# Tuning a minibinder against a Pseudomonas antibiotic biosynthesis monooxygenase

Target sequence: MTIEQHLSCRARPGHEVATGTLLRRLAQVTRRAPGCLGCHLQAPSEATGAWRLTGLWISPEALWAASERPSPWLDELLREHCMTLRASTATLSRDARPAA

Starting binder, 64 residues: MTDWRARFRRARRSARIRFTVTLTLPAGLSEEDRAAIRRVLRENIDEFFSSVKSLVDRARLRRR

A model of the two together, with the target as the first chain:
């Protein structure tokens, strides 16, 4: 069962570069996690105003195991840089990764 | 241009279970407040996992 993970982060004014640096590090670590099928970071546009990190996971267990790891980059975002944070996790109804 | 991105968008529209948390973070949050926020984010994933496991278990029982 494939899992979509989405994180949207609006940076505080003047924190856009620092936020981007931390989110690029988070994306790099996430791509290397066991069971991650891909992780894409989108920079804010004039329309969105928020960074978007989107991950795809082969299974719920893979996502859960990855979420247990400490994330110093997420902690720093919460401490100083992030004004609005939206986190979404969803199943995909047609799983492209069944055992068959 | 990445092929996985197109596949990701199509699969996304078919989601059955979705858990979402939205937080507005005022300036000057204490360390205690930030720790609580981290806990909420982790618990959102735990609840999602429990819901998915329940769905899978029910589907397997029906198949039998």
């Amino acid at each position: 069962m494939t899992i979509e993970q989405h994180l949207s982060c609006r940076a505080r004014p003047g924190h856009e570069v620092a936020t981007g640096t931390l989110l690029r590090r988070l994306a790099q670590v996430t791509r290397r996690a066991p069971g991650c099928l891909g992780c894409h970071l989108q920079a804010p546009s004039e329309a969105t105003g928020a960074w978007r990190l989107t991950g795809l996971w082969i299974s719920p267990e893979a996502l859960w195991a990855a979420s247990e790891r400490p994330s110093p980059w997420l902690d720093e975002l919460l401490r100083e840089h992030c004004m609005t944070l939206r986190a979404s996790t969803a199943t995909l109804s047609r799983d492209a990764r069944p055992a068959a | 241009m990445t092929d996985w991105r197109a596949r990701f968008r199509r699969a996304r529209r078919s989601a059955r279970i979705r858990f979402t948390v939205t937080l507005t973070l005022p300036a000057g949050l204490s360390e205690e407040d930030r720790a609580a926020i981290r806990r909420v984010l982790r618990e959102n994933i735990d609840e999602f996992f429990s819901s998915v496991k329940s769905l899978v278990d029910r589907a397997r029982l029906r198949r039998r």

The site combined a target strand, Met83 to Thr91, with a helical surface bearing Pro60, Trp64, Asp75 and Leu78. The starting binder paired its second strand with the former and laid its helix along the latter. All structures and binding effects described here came from computer prediction, not laboratory tests. Each variant was built on, and compared with, the template, meaning the best design so far.

## The binder's helix and its flanks

Introducing Arg38Tyr/Phe49Tyr into the binder sharply lowered its predicted affinity. Arg38 had formed a salt bridge with target Asp75, and Phe49 had rested against target Pro60, Glu61 and Trp64. The variant could not be placed confidently, perhaps because neutral tyrosine cannot replace that charge pair.

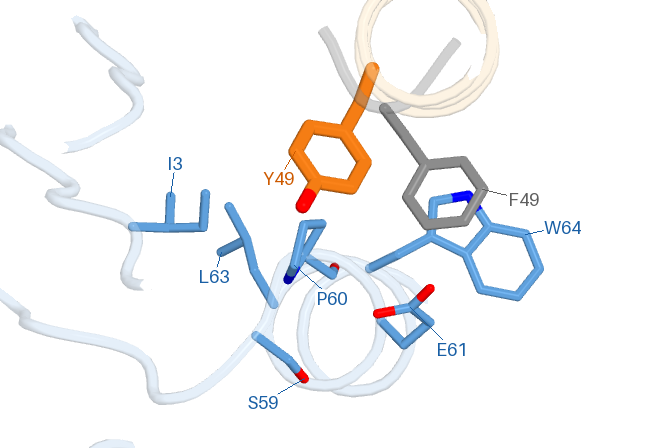
Phe49Tyr laid onto the template's pose near target Pro60, Glu61 and Trp64, with the old side chain gray, the new one orange and target residues blue. The close-ups each come from a single predicted structure, whose polar contacts are dashed; the text goes by what most predictions agree on, which may be fewer bonds.

Arg12Gln/Leu29Phe/Val52Met likely made a far poorer binder, with no dependable placement. Binder Arg12 gave up the charge that had paired with target Glu4. Leu29, which had grazed target Leu78, and Val52, which had touched target Met1 and Pro60, both grew larger.

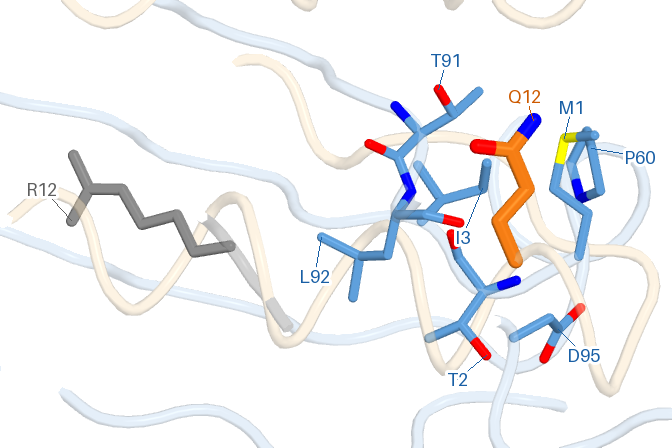
Binder Arg12Gln laid onto the template's pose near target Ile3, Thr91 and Leu92.

The Arg34Ala/Leu41Gln/Phe48His variant, modelled with the target, seemed a much weaker binder. Arg34 had lain against target Leu78 and Arg79, Leu41 against target Leu85, and Phe48 against target Ile3 and Thr89 to Thr91. Trimming one side chain and making two more polar may have removed too much hydrophobic contact, though the new arrangement was uncertain.

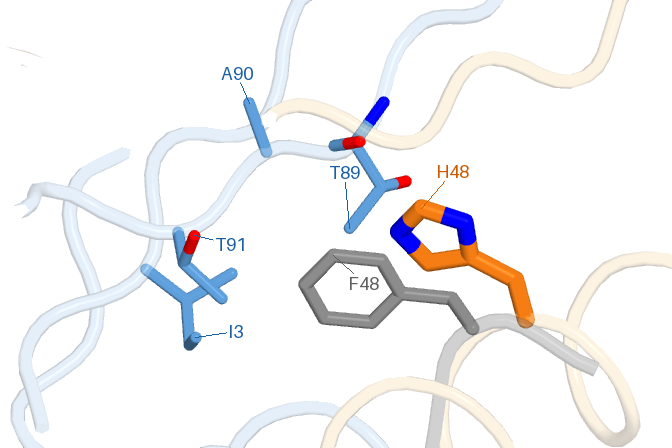
Phe48His laid onto the template's pose near target Ile3, Thr89, Ala90 and Thr91.

For Val21Ile/Arg38Ala/Val52Ala, computed binding was lower, and no reliable complex emerged. Val21 had made a backbone hydrogen bond with target Ala87, which isoleucine could in principle keep. The alanines, however, removed the charge facing target Asp75 and shortened the side chain beside target Met1 and Pro60.

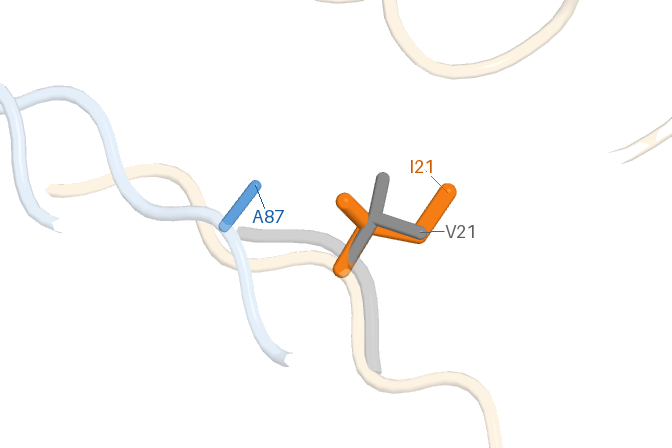
Val21Ile beside target Ala87.

## The paired strand and the adjoining helix

With Ile17Val/Phe19Lys, the binder was expected to bind more tightly, and this became the template. Both positions kept their backbone hydrogen bonds, to target Thr91 and Thr89 respectively, and Val17 also settled against Thr91. Strand pairing uses main-chain atoms, so it can survive an aromatic ring becoming a charged chain. Neither change could be credited alone.

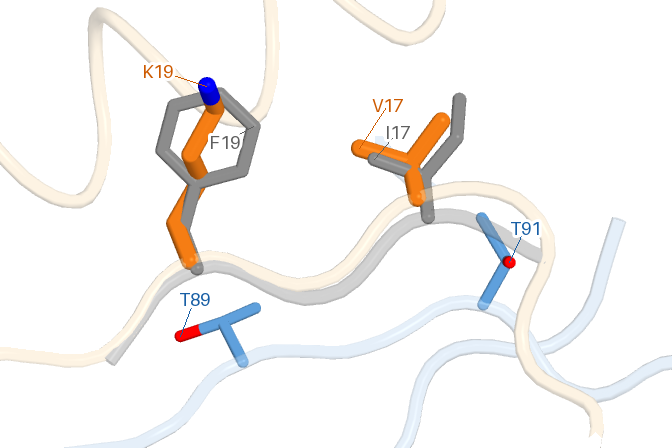
Ile17Val/Phe19Lys beside target Thr89 and Thr91.

Introducing Thr20Asp/Leu41Phe greatly reduced predicted affinity and left the binder's position unresolved. Thr20 had touched target Arg86 and hydrogen-bonded to target Ser88. Aspartate suits strands less well than threonine, and phenylalanine may have crowded the space near target Leu85.

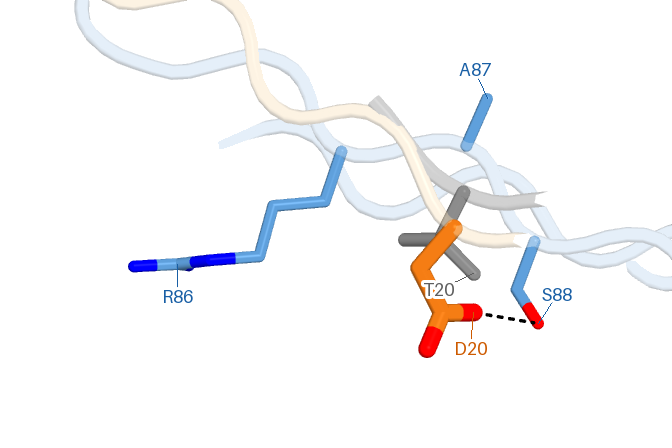
Thr20Asp beside target Arg86, Ala87 and Ser88.

Arg12Glu/Thr20Gln/Arg34Gln was likely far inferior to the template and had no trustworthy fit. Glutamate turned binder position 12 from a partner of target Glu4 into a like charge. The glutamines replaced the hydroxyl-bearing threonine at target Ser88 and the long arginine along target Leu78 and Arg79.

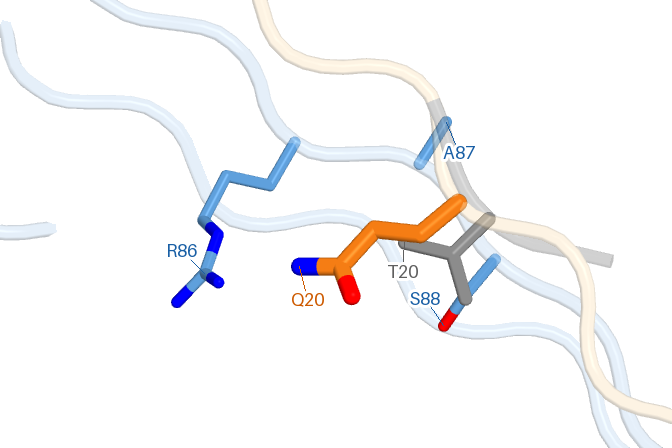
Thr20Gln beside target Arg86, Ala87 and Ser88.

Modelled with the target, the Thr22Arg/Arg42His variant appeared much weaker, its placement doubtful. Thr22 had only brushed target Thr84 to Arg86, whereas Arg42 had leaned on target Trp64 and hydrogen-bonded to target Ser67. Histidine may have lacked the reach, and Arg22 may have repelled target Arg86.

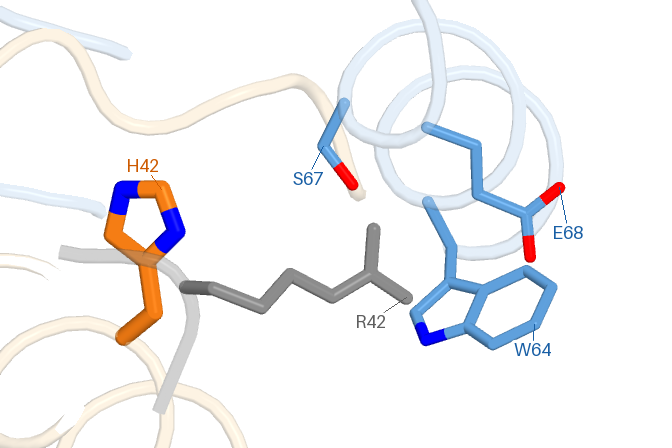
Arg42His laid onto the template's pose near target Trp64, Ser67 and Glu68.

For Lys19Ile/Arg34Lys/Phe48Ser, predicted binding was far lower, without a settled complex. Lys19 had bonded through its backbone to target Thr89, and Lys34 kept the charge of the arginine beside target Leu78. Serine was the most drastic swap, removing a ring that had touched target Ile3, Leu63 and Thr89 to Thr91, but its share was unknown.

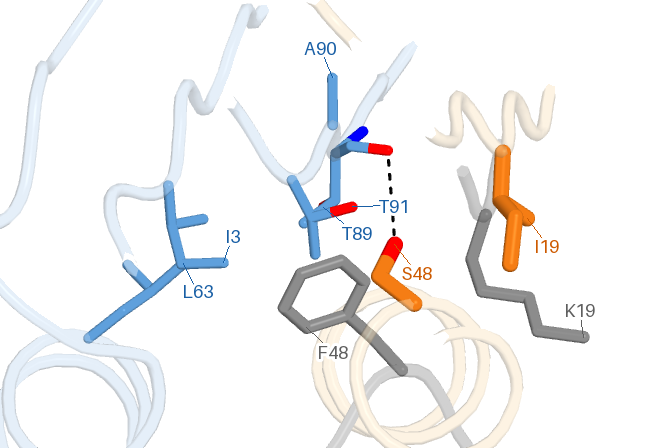
Phe48Ser/Lys19Ile near target Ile3, Leu63 and Thr89 to Thr91.

## The outer parts of the interface

With Ala15Gly/Phe49Arg/Ser54Glu, tighter binding was expected, and all three changes were carried forward. Ala15 had skimmed target Ala90 and Thr91, whereas Gly15 made a backbone hydrogen bond with Thr91, perhaps helped by glycine's flexibility. Arg49 kept contact with target Pro60 and Trp64, though not Glu61; arginine's flat tip can lie against rings much as phenylalanine does. Position 54 had no steady contact either way. Elsewhere, binder Arg34 gained contact with target Asp75.

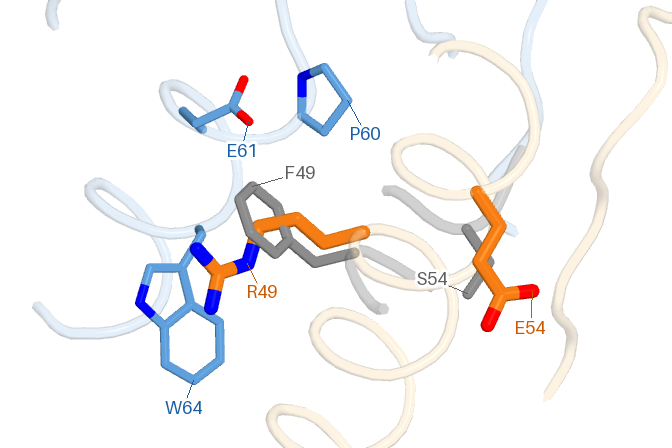
Phe49Arg/Ser54Glu with target Pro60, Glu61 and Trp64.

Introducing Asp3Ser/Asp57Glu raised predicted affinity, giving a new template. Neither position touched the target consistently, before or after. Binder Leu23 gained contact with target Leu85, while binder Trp4 and Phe8 lost theirs with target Leu56, and Phe8 with target Leu92. The contacts did not explain the gain.

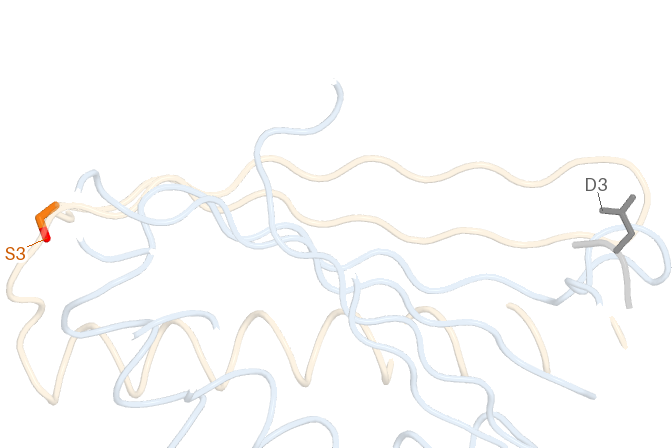
Asp3Ser, with the old binder laid onto the new pose and no target residue close enough to draw.

## The strand and the loop that follows it

Val17Gln/Gly28His likely gave a much poorer binder, which could not be positioned reliably. Val17 had hydrogen-bonded to target Thr91, and Gly28 to the backbone of target Arg79. Glutamine lacks valine's strand-favoring branch, and histidine may have resisted a loop shape open to glycine.

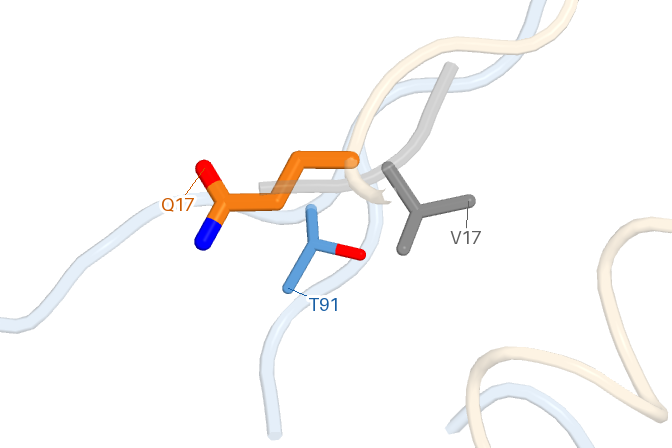
Val17Gln beside target Thr91.

The Val21Tyr/Arg34Glu variant seemed far weaker in the model, with no convincing complex. Arg34 had by then formed a salt bridge with target Asp75, which glutamate would repel. Tyrosine also added considerable bulk where Val21 had paired with target Ala87.

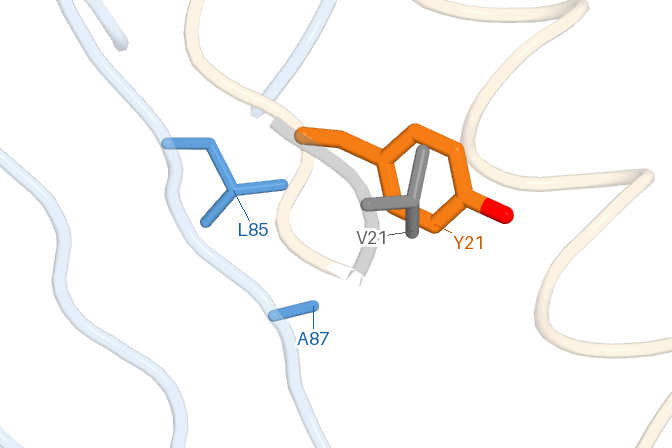
Val21Tyr near target Leu85 and Ala87.

For Pro26Glu/Ala27Asn/Phe48Thr, computed binding was about steady, and the template stayed. Glu26 kept the backbone hydrogen bond to target Arg12, and Asn27 still touched that residue. Thr48 retained only target Thr89, giving up Ile3, Pro60, Ala90 and Thr91, and binder Leu29 lost its backbone bond to target Arg79. The ring thus appeared dispensable here, unless the loop changes compensated.

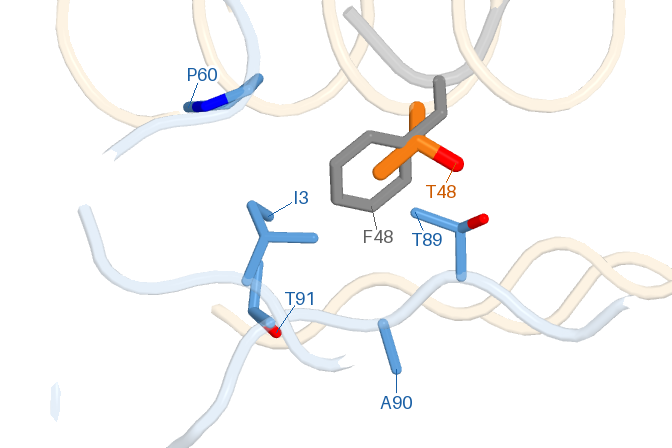
Phe48Thr near target Ile3, Pro60 and Thr89 to Thr91.

With Val21Ala/Leu23Phe/Leu29Tyr, the binder was expected to bind much less tightly, and its placement became uncertain. These positions had made backbone bonds to target Ala87, Leu85 and Arg79 respectively. Shrinking one side chain and enlarging two may have disturbed the packing that aligned those bonds.

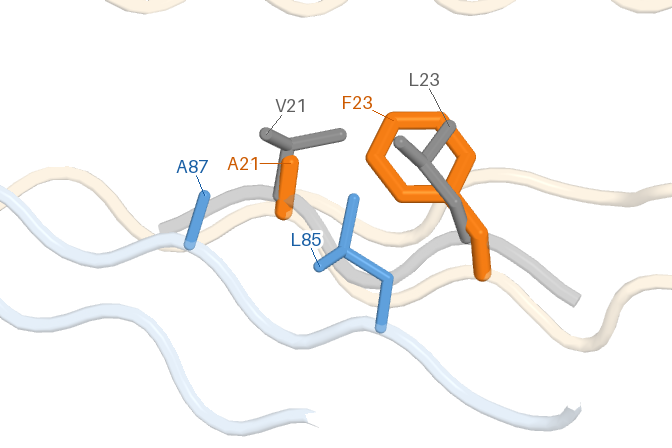
Leu23Phe/Val21Ala beside target Leu85 and Ala87.

Introducing Ala27Glu/Val52Ile lowered predicted affinity steeply. Glu27 still touched target Arg12, without a salt bridge, and Ile52 added target Thr91 to Met1 and Pro60. However, binder Gly28 and Leu29 lost their backbone bonds to target Arg79, and binder Arg34 came close to that residue's like charge. The loosened loop may have outweighed the added contact.

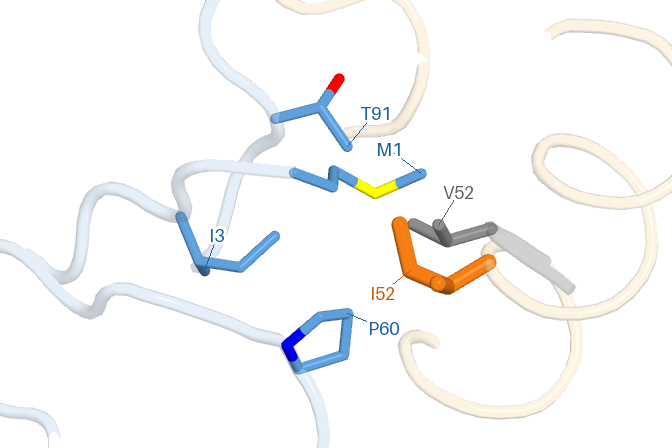
Val52Ile near target Met1, Ile3, Pro60 and Thr91.

## The target's Trp64 helix and the strand alongside

Val17Tyr/Pro26Gln/Arg42Asn was likely a far poorer binder than the template, and its fit remained undetermined. Val17 and Pro26 had offered backbone bonds to target Thr91 and Arg12. Arg42 had touched target Trp64, hydrogen-bonded to Ser67 and formed a salt bridge with Glu68, a span that short, neutral asparagine probably could not cover.

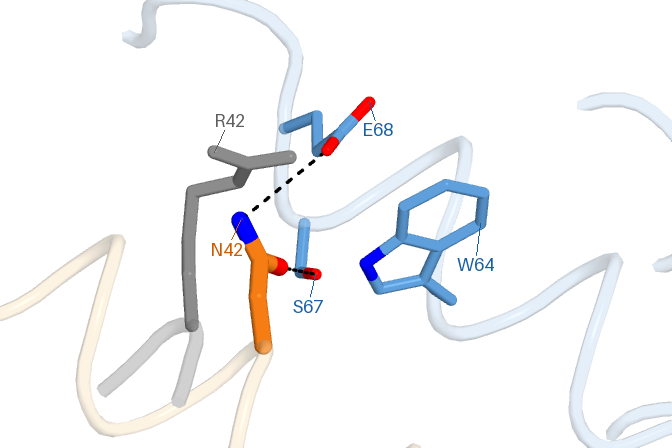
Arg42Asn near target Trp64, Ser67 and Glu68.

The modelled Leu25Phe/Arg42Gln/Arg49Asn variant appeared to bind much more weakly. Phe25 added target Met83 and Leu85 to leucine's contacts with Leu78 and Cys82, but the binder's loop lost its backbone bonds to target Arg79. Gln42 kept only a hydrogen bond to target Ser67, losing Trp64 and the Glu68 salt bridge. Asn49 kept target Trp64 but lost Pro60 and Glu61. Small gains elsewhere on the binder's helix apparently did not compensate.

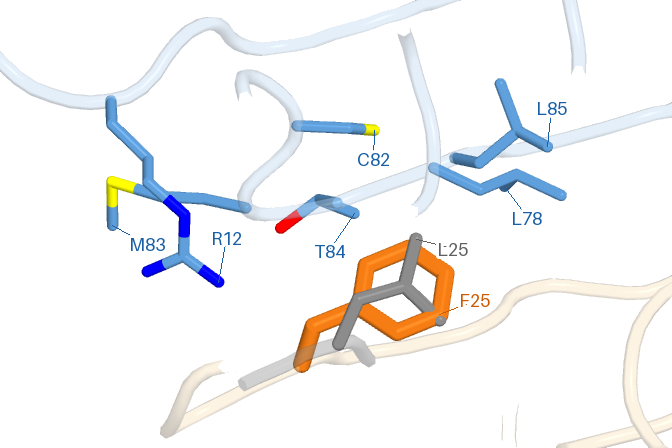
Leu25Phe among target Arg12, Leu78, Cys82, Met83 and Leu85.

For Val21Pro/Phe48Ile/Arg49Leu, predicted binding was far lower, with no credible placement. Proline lacks a backbone amide hydrogen and would probably disrupt pairing with target Ala87. Ile48 and Leu49 also replaced larger side chains that had covered target Ile3, Pro60 and Trp64.

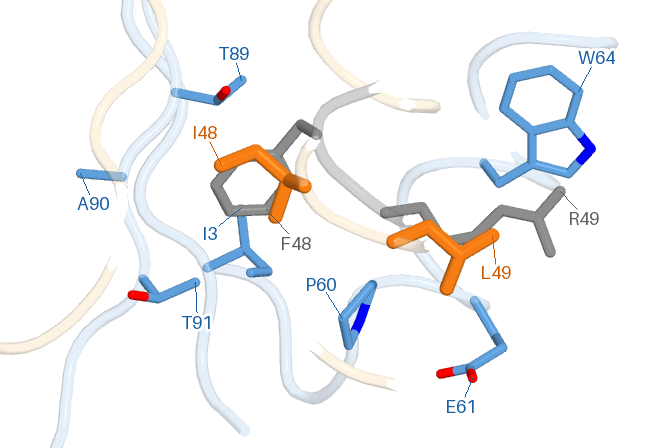
Phe48Ile/Arg49Leu near target Ile3, Pro60, Trp64 and Thr89.

## The interface as a whole

The best design carried Asp3Ser/Ala15Gly/Ile17Val/Phe19Lys/Phe49Arg/Ser54Glu/Asp57Glu. It had a confidently modelled interface and was predicted to bind far better than the starting binder.

Final sequence: MTSWRARFRRARRSGRVRKTVTLTLPAGLSEEDRAAIRRVLRENIDEFRSSVKELVERARLRRR

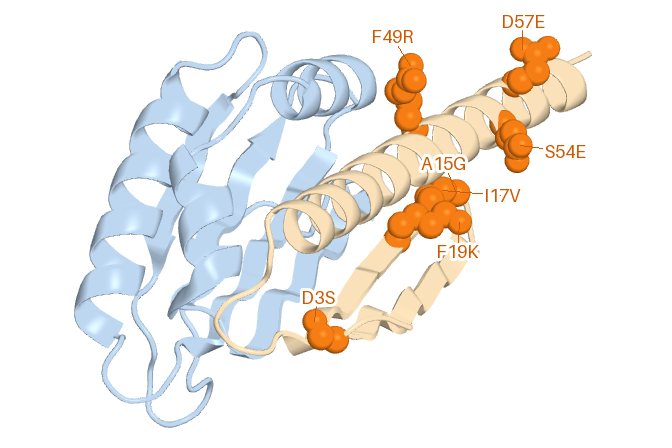
The final complex, with the target pale blue, the binder pale orange and side chains that differ from the start as orange spheres.

Because changes always came in groups, the preferences at single positions remained inferences. The predictions favored an unbroken strand, with binder Val17, Lys19, Val21, Leu23 and Leu25 pairing along target Thr91 to Met83. Compact, branched side chains suited binder positions 17 and 21, threonine at 20 suited target Ser88, and Gly28 and Leu29 held the loop to target Arg79.

On the binder's helix, the predictions favored arginines at 34 and 38 for target Asp75, at 42 for target Ser67 and Glu68, and at 49 over target Pro60 and Trp64. Leucine at 41 and valine at 52 were preferred, while Phe48 made broad contact but proved replaceable by threonine in one combination. The predictions argued against shortening or neutralizing those arginines, putting proline or aromatic bulk into the paired strand, and gaining side-chain contact at the cost of the loop's backbone bonds.